Reading a nanobody interface on a STAS domain protein

The target, a STAS domain-containing protein from Anaerolineae: MGFEVNWLIPERVIGIEASGTITEADLMWLNDVLYDSMEEQSLHIVYDASAVQKPFLDLERRAQLLPALTDERMGWMVIVNTVSPVLHFLTTSFASKIKRPIAGATNIEEAMATLSHLDATLATSIEDIA

The starting binder, a nanobody of 113 residues: QVQLVESGGGLVQPGRSLRLSCAASGYTISNKLVAWYRQAPGKQRELVASIFRSGKTFYADSVKGRFTISRDNGKNTVYLQMNSLKPEDTAVYYCNVDLNSYWGQGTQVTVSS

Co-folded model of the target and the binder:
């Protein structure tokens, strides 16, 4: 429970899946992961909270525990699989509170397409070129 | 090809210690986030400890003060020292590198009288 975090594009796009009950310890760990993942180029987030059962409701405290999200090296946050109006409202309200650019997408594939349009440098991250 | 091999698991009595190792080949883990996860039968997988690229560590509350994660870059290996083991620590322990990019196959830890 908490957060599961994956590279969607190494060093550039991080996928975050939230589930179950979100605690202060979960937020503190996520903050450390985000700082650890930052490089010279912007780090974008694809965020899926569809499996959250008990969100962290205190948005002021959430902001205090996630200073990494206000770092200038953070890029766009794309919210996917939004099936709960309450979770959507909490996520967008939080993003607005910390002035983080956000977008919505139906799924990860759409989110990645959206990010590629928002940040053209993502296309140069293809590692399969011989 | 990348391989992560966990070792050091086993059957031990409560209060004893074990040291798990996660050795990597085909991939340098010295500048990577490495985490130990565990999964008990019928339960969800849970984070146990992380060691970040900076050397900062993070521990689940259930193991804080008893477990220590460390890294030996010369051996391309990350360790989990598990002291004061309890029956609740019984699980398969997995090494995870670079935010789920690579997983080991797991090592069983059983704490039983």
């Amino acid at each position: 429970m908490g957060f599961e975090v994956n590279w969607l594009i190494p060093e550039r796009v991080i996928g975050i899946e939230a589930s179950g009950t979100i605690t202060e310890a979960d937020l503190m760990w996520l903050n450390d992961v985000l700082y650890d993942s930052m490089e010279e180029q912007s780090l974008h987030i694809v965020y899926d909270a569809s499996a959250v059962q008990k969100p962290f409701l205190d948005l002021e405290r959430r902001a205090q525990l996630l200073p990494a999200l206000t770092d200038e090296r953070m890029g766009w946050m794309v919210i996917v699989n939004t099936v709960s109006p309450v979770l959507h409202f909490l996520t967008t309200s939080f993003a607005s509170k910390i002035k983080r650019p956000i977008a919505g997408a139906t799924n990860i594939e759409e989110a990645m397409a959206t990010l590629s349009h928002l940040d053209a440098t993502l296309a140069t991250s293809i590692e399969d070129i011989a | 090809q990348v391989q992560l091999v966990e070792s050091g698991g086993g059957l031990v009595q409560p209060g004893r210690s074990l040291r798990l190792s996660c050795a990597a080949s085909g991939y340098t883990i010295s500048n990577k986030l490495v985490a130990w996860y565990r999964q008990a039968p019928g339960k969800q997988r849970e984070l146990v400890a992380s060691i970040f690229r900076s050397g900062k560590t993070f521990y689940a509350d259930s193991v804080k003060g008893r477990f220590t994660i460390s890294r030996d870059n010369g051996k391309n290996t990350v360790y989990l020292q598990m002291n004061s083991l309890k029956p609740e620590d019984t699980a398969v322990y997995y090494c995870n590198v670079d935010l789920n990019s690579y997983w080991g196959q797991g090592t069983q830890v059983t704490v039983s009288s």

The site spans the target's strand residues Val5, Asn6, Trp7 and Ile14, a helical face with Met28, Trp29, Asp32, Val33, Asp36 and Ser37, and loop residues Met1, Glu11, Met38 and Glu39. Numbering runs sequentially along each chain, without an antibody scheme. All structures and binding outcomes here are computed, not measured. Each round makes substitutions in the working design, the best binder so far, and is compared with it.

What does F52Y+S54N+N100S do to the starting binder?

Prediction: It ranks far worse, and no reliable pose emerges. In CDR2, Phe52 lay against the target's Asp32, Val33 and Asp36, while Ser54 only grazed Asp36. In CDR3, Asn100 hydrogen-bonded to the target's Glu4, Asn6 and Val5 backbone. Both loops change at once, so no single substitution can be blamed.

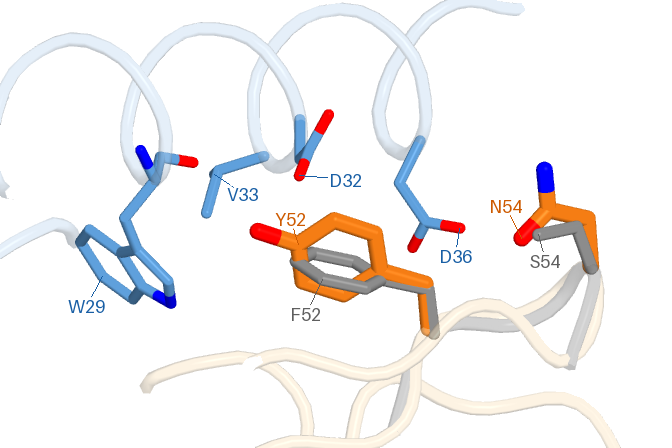
F52Y and S54N, laid onto the earlier pose near the target's Trp29, Asp32, Val33 and Asp36, with old side chains gray, new ones orange and target residues blue. The close-ups each come from a single predicted structure, whose polar contacts are dashed; the discussion ignores those that don't recur across predictions.

How does L99T, in CDR3, fare?

Prediction: Predicted binding is reduced. Leu99 nestles among the target's Val5, Trp7, Ile14 and Val33, whereas threonine reaches only Val5. The binder's Asp98 also loses its hydrogen bond to Trp7. A shorter, more polar side chain probably leaves this hydrophobic patch poorly covered.

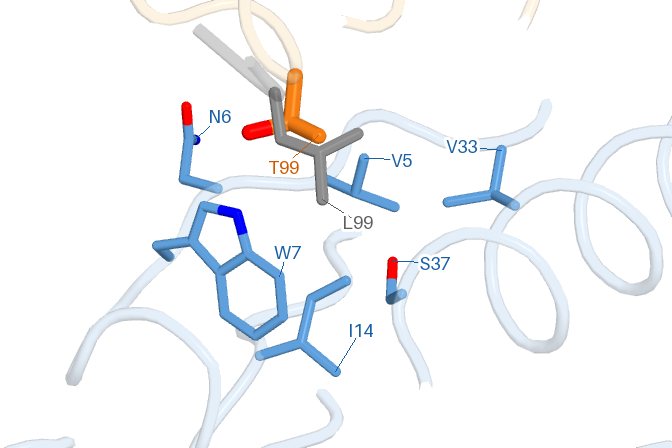
L99T beside the target's Val5, Trp7, Ile14 and Val33.

What follows when F58Y adds a hydroxyl in CDR2?

Prediction: The variant ranks about the same and is not kept. Like phenylalanine, tyrosine rests on the target's Trp29, and it also reaches Met1. Elsewhere, the binder's Asn100 loses its bond to the Val5 backbone. The hydroxyl appears tolerated without offering a net gain.

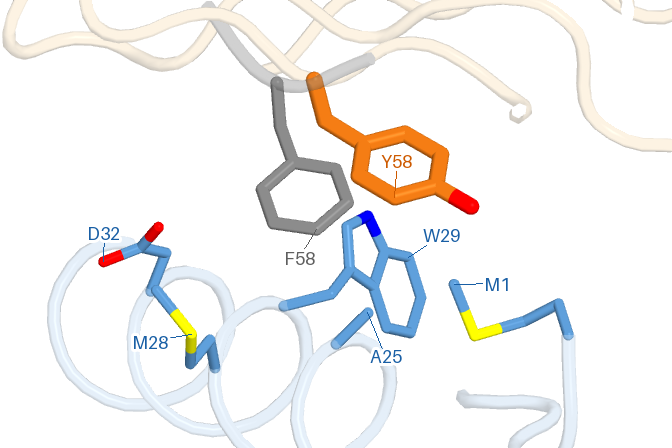
F58Y near the target's Met1 and Trp29.

What happens when R53S removes a charge from CDR2?

Prediction: Predicted binding is essentially unchanged, and arginine stays. Arg53 forms salt bridges with the target's Asp36 and Glu39. Serine gives these up but hydrogen-bonds to Asp36 through both backbone and side chain, while some CDR3 contacts shift. The bridges seem dispensable here, perhaps because water competes for such charges.

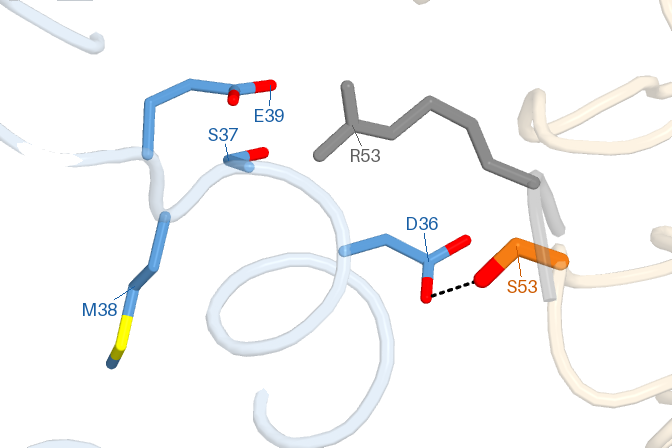
R53S beside the target's Asp36 and Glu39.

How does L33G+R53Y+D98P, spanning all three CDRs, compare?

Prediction: It is predicted to impair binding greatly, leaving no dependable pose. The binder's Leu33 only brushed the target's Val33 and Asp36, Arg53 engaged Asp36 and Glu39, and Asp98 bonded to Trp7. Glycine loosens a backbone and proline constrains it, so altered loop shapes are a plausible but unproven cause.

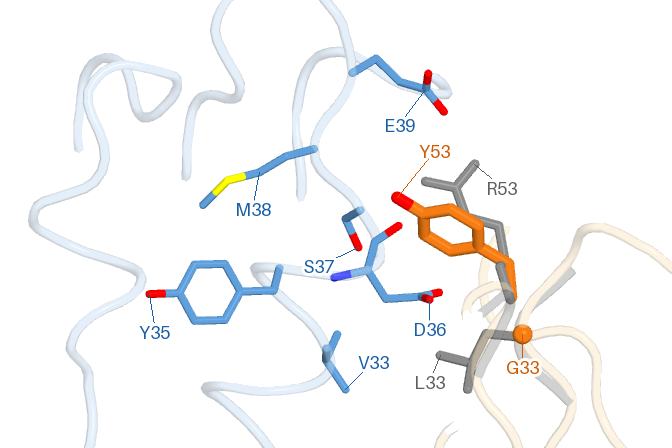
R53Y and L33G, laid onto the earlier pose near the target's Val33, Asp36 and Glu39.

What if S50Y+S54L enlarges two CDR2 serines?

Prediction: The pair ranks far worse, with no trustworthy placement on the target. Ser50 hydrogen-bonded to the target's Trp29, and Ser54 had only a glancing contact with Asp36. Tyrosine may be too bulky beside Trp29, though the leucine could also contribute.

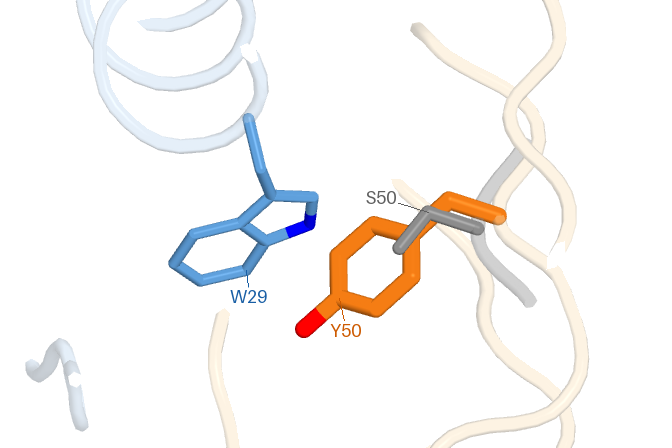
S50Y next to the target's Trp29.

And what of S50E+R53L in the same loop?

Prediction: Predicted binding is greatly reduced, again without a reliable pose. The serine that bonded to the target's Trp29 is replaced, as is the arginine that paired with Asp36 and Glu39, leaving the loop more negative opposite an acidic helix. Since R53S was tolerated, suspicion leans toward position 50, but neither substitution is tested alone.

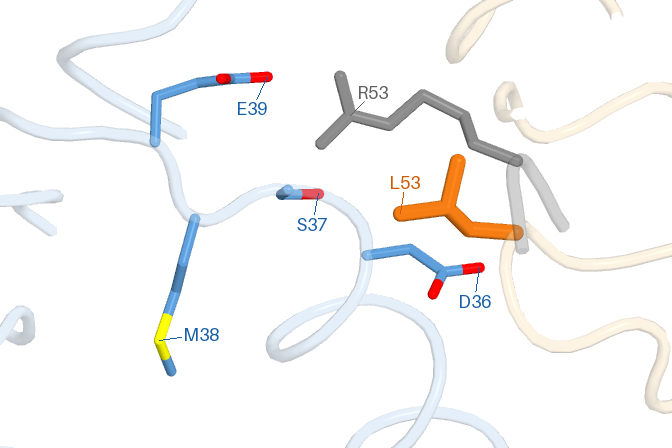
R53L near the target's Asp36 and Glu39.

Where does F58H+S101T rank?

Prediction: It ranks better and becomes the working design. His58 keeps a ring against the target's Trp29, and Thr101 in CDR3 skims Trp7 much as serine did. The binder's Asn100 no longer rests against Asn6. These contacts do not explain the gain, and the credit belongs to the pair.

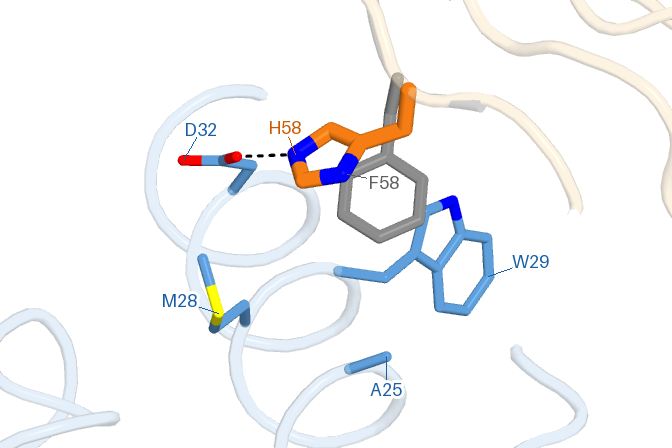
F58H near the target's Met28, Trp29 and Asp32.

What does L99F do at the hydrophobic patch?

Prediction: It is predicted to impair binding, so leucine stays. Phenylalanine retains leucine's contacts with the target's Val5, Trp7, Ile14 and Val33 and adds Asn6, which the binder's Asn100 also leans on again. The contacts give no clear reason for the loss: touching more residues need not mean a better fit.

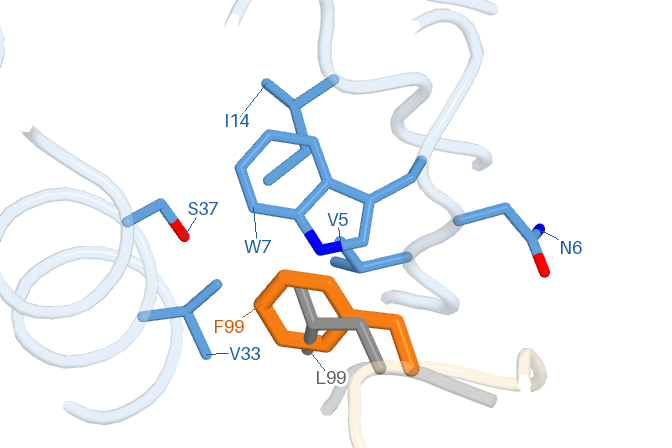
L99F among the target's Val5, Asn6, Trp7, Ile14 and Val33.

How does CDR2 respond to R53N+K56R?

Prediction: The variant ranks worse. Asn53 keeps only the backbone hydrogen bond to the target's Asp36. Arg56 preserves lysine's salt bridge with Asp32 but not its close packing, while the binder's Phe52 gains contact with Trp29. A looser hold on the helix may be responsible, although R53S shows that losing the bridges at 53 need not matter.

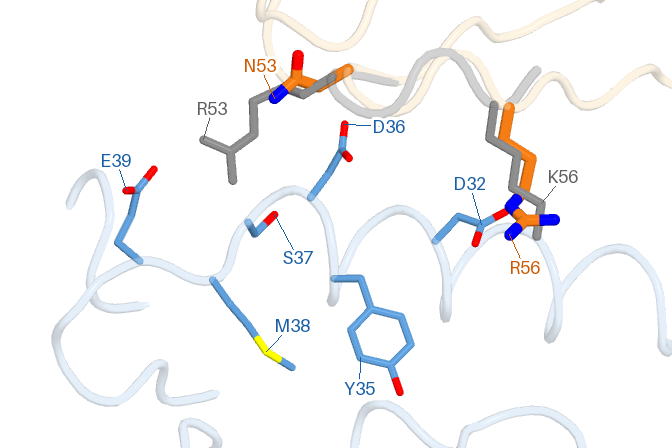
R53N and K56R facing the target's Asp32, Asp36 and Glu39.

What comes of H58Y+L99S?

Prediction: Predicted binding is greatly reduced. Tyr58 stays on the target's Trp29 and reaches Met1, but Ser99 merely grazes Val5, Asn6 and Trp7 and loses Ile14 and Val33. Given the earlier results for F58Y and L99T, uncovering the hydrophobic patch is the likelier cause, though removing histidine may also cost something.

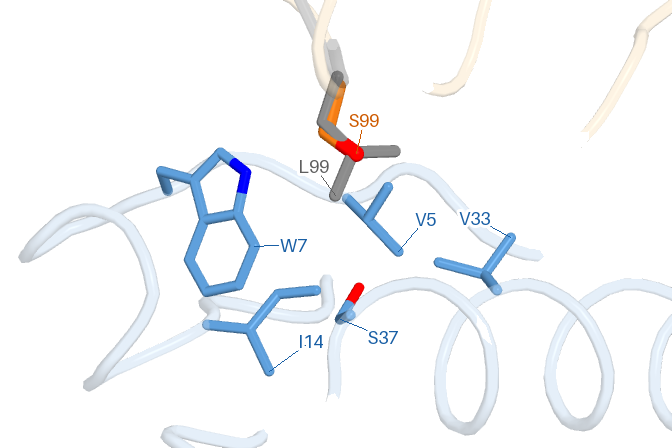
L99S near the target's Val5, Trp7, Ile14 and Val33.

How do the neighbouring substitutions D98R+L99F work together?

Prediction: They rank level with the working design and are not kept. Arg98 trades aspartate's hydrogen bond to the target's Trp7 for a salt bridge with Glu11, and Phe99 covers the patch as it did before. Because L99F alone ranked worse, arginine appears to offset that cost, possibly through the new charge pair.

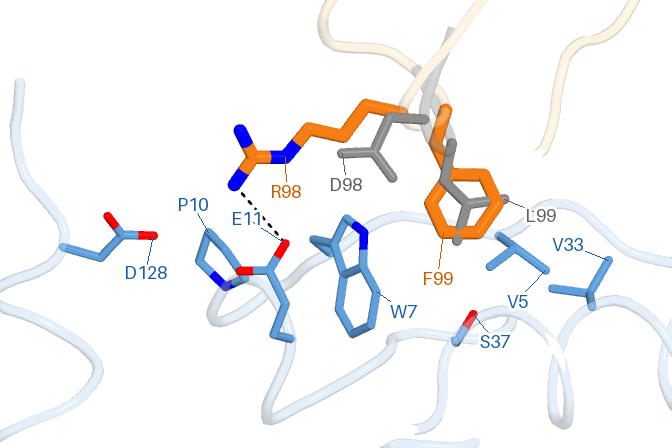
L99F and D98R near the target's Val5, Trp7, Glu11 and Val33.

What is the effect of S54N+D98L+L99S?

Prediction: The combination is predicted to impair binding. Leu98 now lies against the target's Val5, Asn6, Trp7 and Ile14, Ser99 only brushes Trp7, and Asn54 has no lasting contact. The binder's framework gains contacts too, Tyr37 with Glu4 and Arg45 with Met1. Leucine at 98 seems to take over part of the job of 99, without making the design competitive.

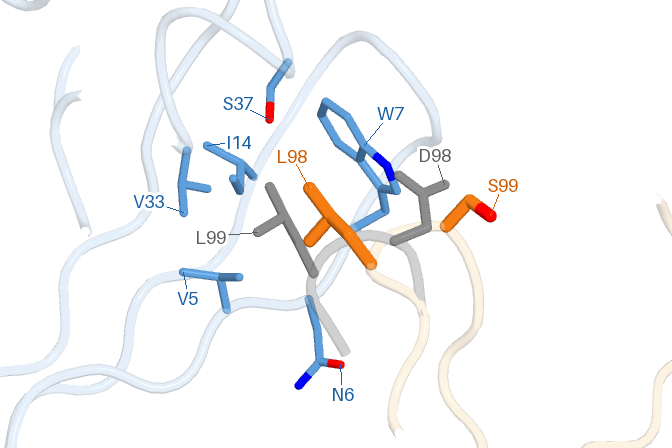
L99S and D98L, with the old binder laid onto the new pose, near the target's Val5, Asn6, Trp7 and Ile14.

How does R53K+S54N+L99F turn out?

Prediction: Predicted binding is improved, and all three are carried forward. Lys53 keeps hydrogen bonds to the target's Asp36 and the salt bridge with Glu39, though not the one with Asp36. Asn54 makes no persistent contact. Phe99 sits against Val5, Trp7 and Val33 but leaves Ile14, and the binder's Asn100 exchanges its bond to Asn6 for one to the Trp7 backbone. L99F alone ranked worse, so its value probably depends on its company.

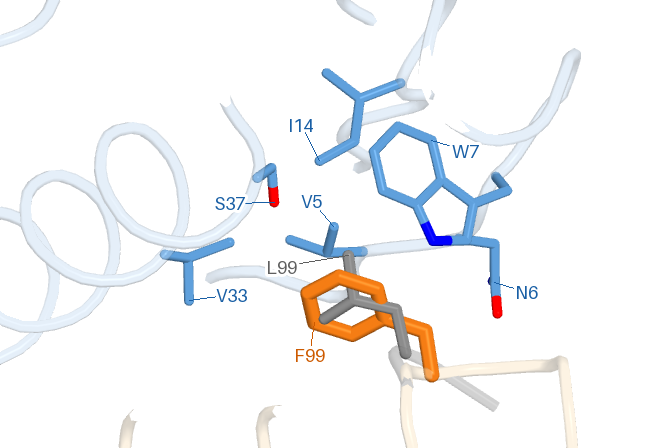
L99F near the target's Val5, Trp7, Ile14 and Val33.

What does N31A, in CDR1, change?

Prediction: It ranks better and joins the working design. Neither asparagine nor alanine holds a contact with the target. However, the binder's Lys32 gains salt bridges with the target's Glu11 and Glu39, and the Leu33 backbone now bonds to Asp36. The effect is probably indirect, with alanine letting CDR1 settle closer to these acidic residues.

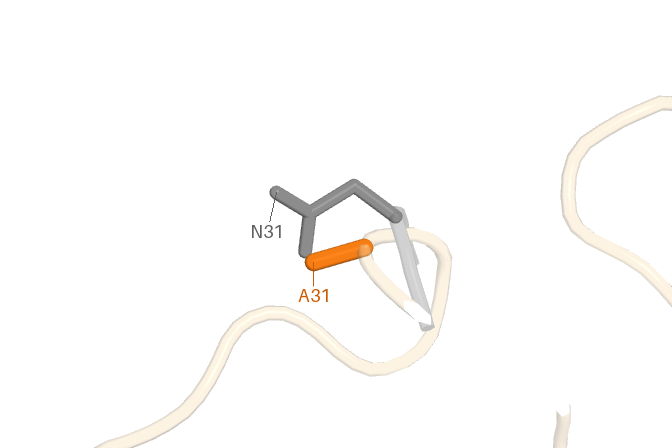
N31A, with no target residue close enough to be drawn.

The best design overall carries N31A+R53K+S54N+F58H+L99F+S101T and ranks far better than the start, with a confidently predicted interface.

Its sequence: QVQLVESGGGLVQPGRSLRLSCAASGYTISAKLVAWYRQAPGKQRELVASIFKNGKTHYADSVKGRFTISRDNGKNTVYLQMNSLKPEDTAVYYCNVDFNTYWGQGTQVTVSS

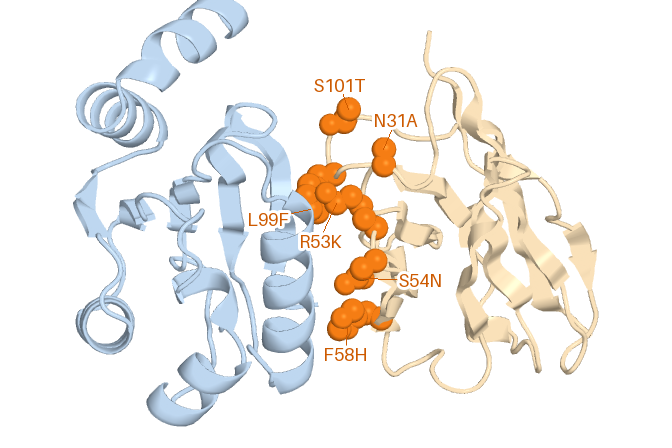
The whole final complex, with the target pale blue, the binder pale orange and side chains that differ from the start as orange spheres.

The predictions favor a large hydrophobic side chain at binder position 99, covering the target's Val5, Trp7 and Val33. Leucine serves, as does phenylalanine with suitable accompanying substitutions. Beside it, Asp98 and Asn100 supply hydrogen bonds to Trp7. Along the target's helix, the favored design keeps Leu47 and a small Ser50 at Trp29, an aromatic Phe52 over Asp32, Val33 and Asp36, and a ring at 58, where histidine ends up touching Met28 and Trp29 and bonding to Asp32.

Binder lysines at 32, 53 and 56 meet the target's Glu11, Glu39 and Asp32, although the charge at 53 appears optional, and alanine at 31 seems to help CDR1 engage. The predictions argue against small polar residues at 99. They also disfavor, less conclusively because these came only in combinations, a bulky or acidic residue at 50 and glycine at 33 with proline at 98.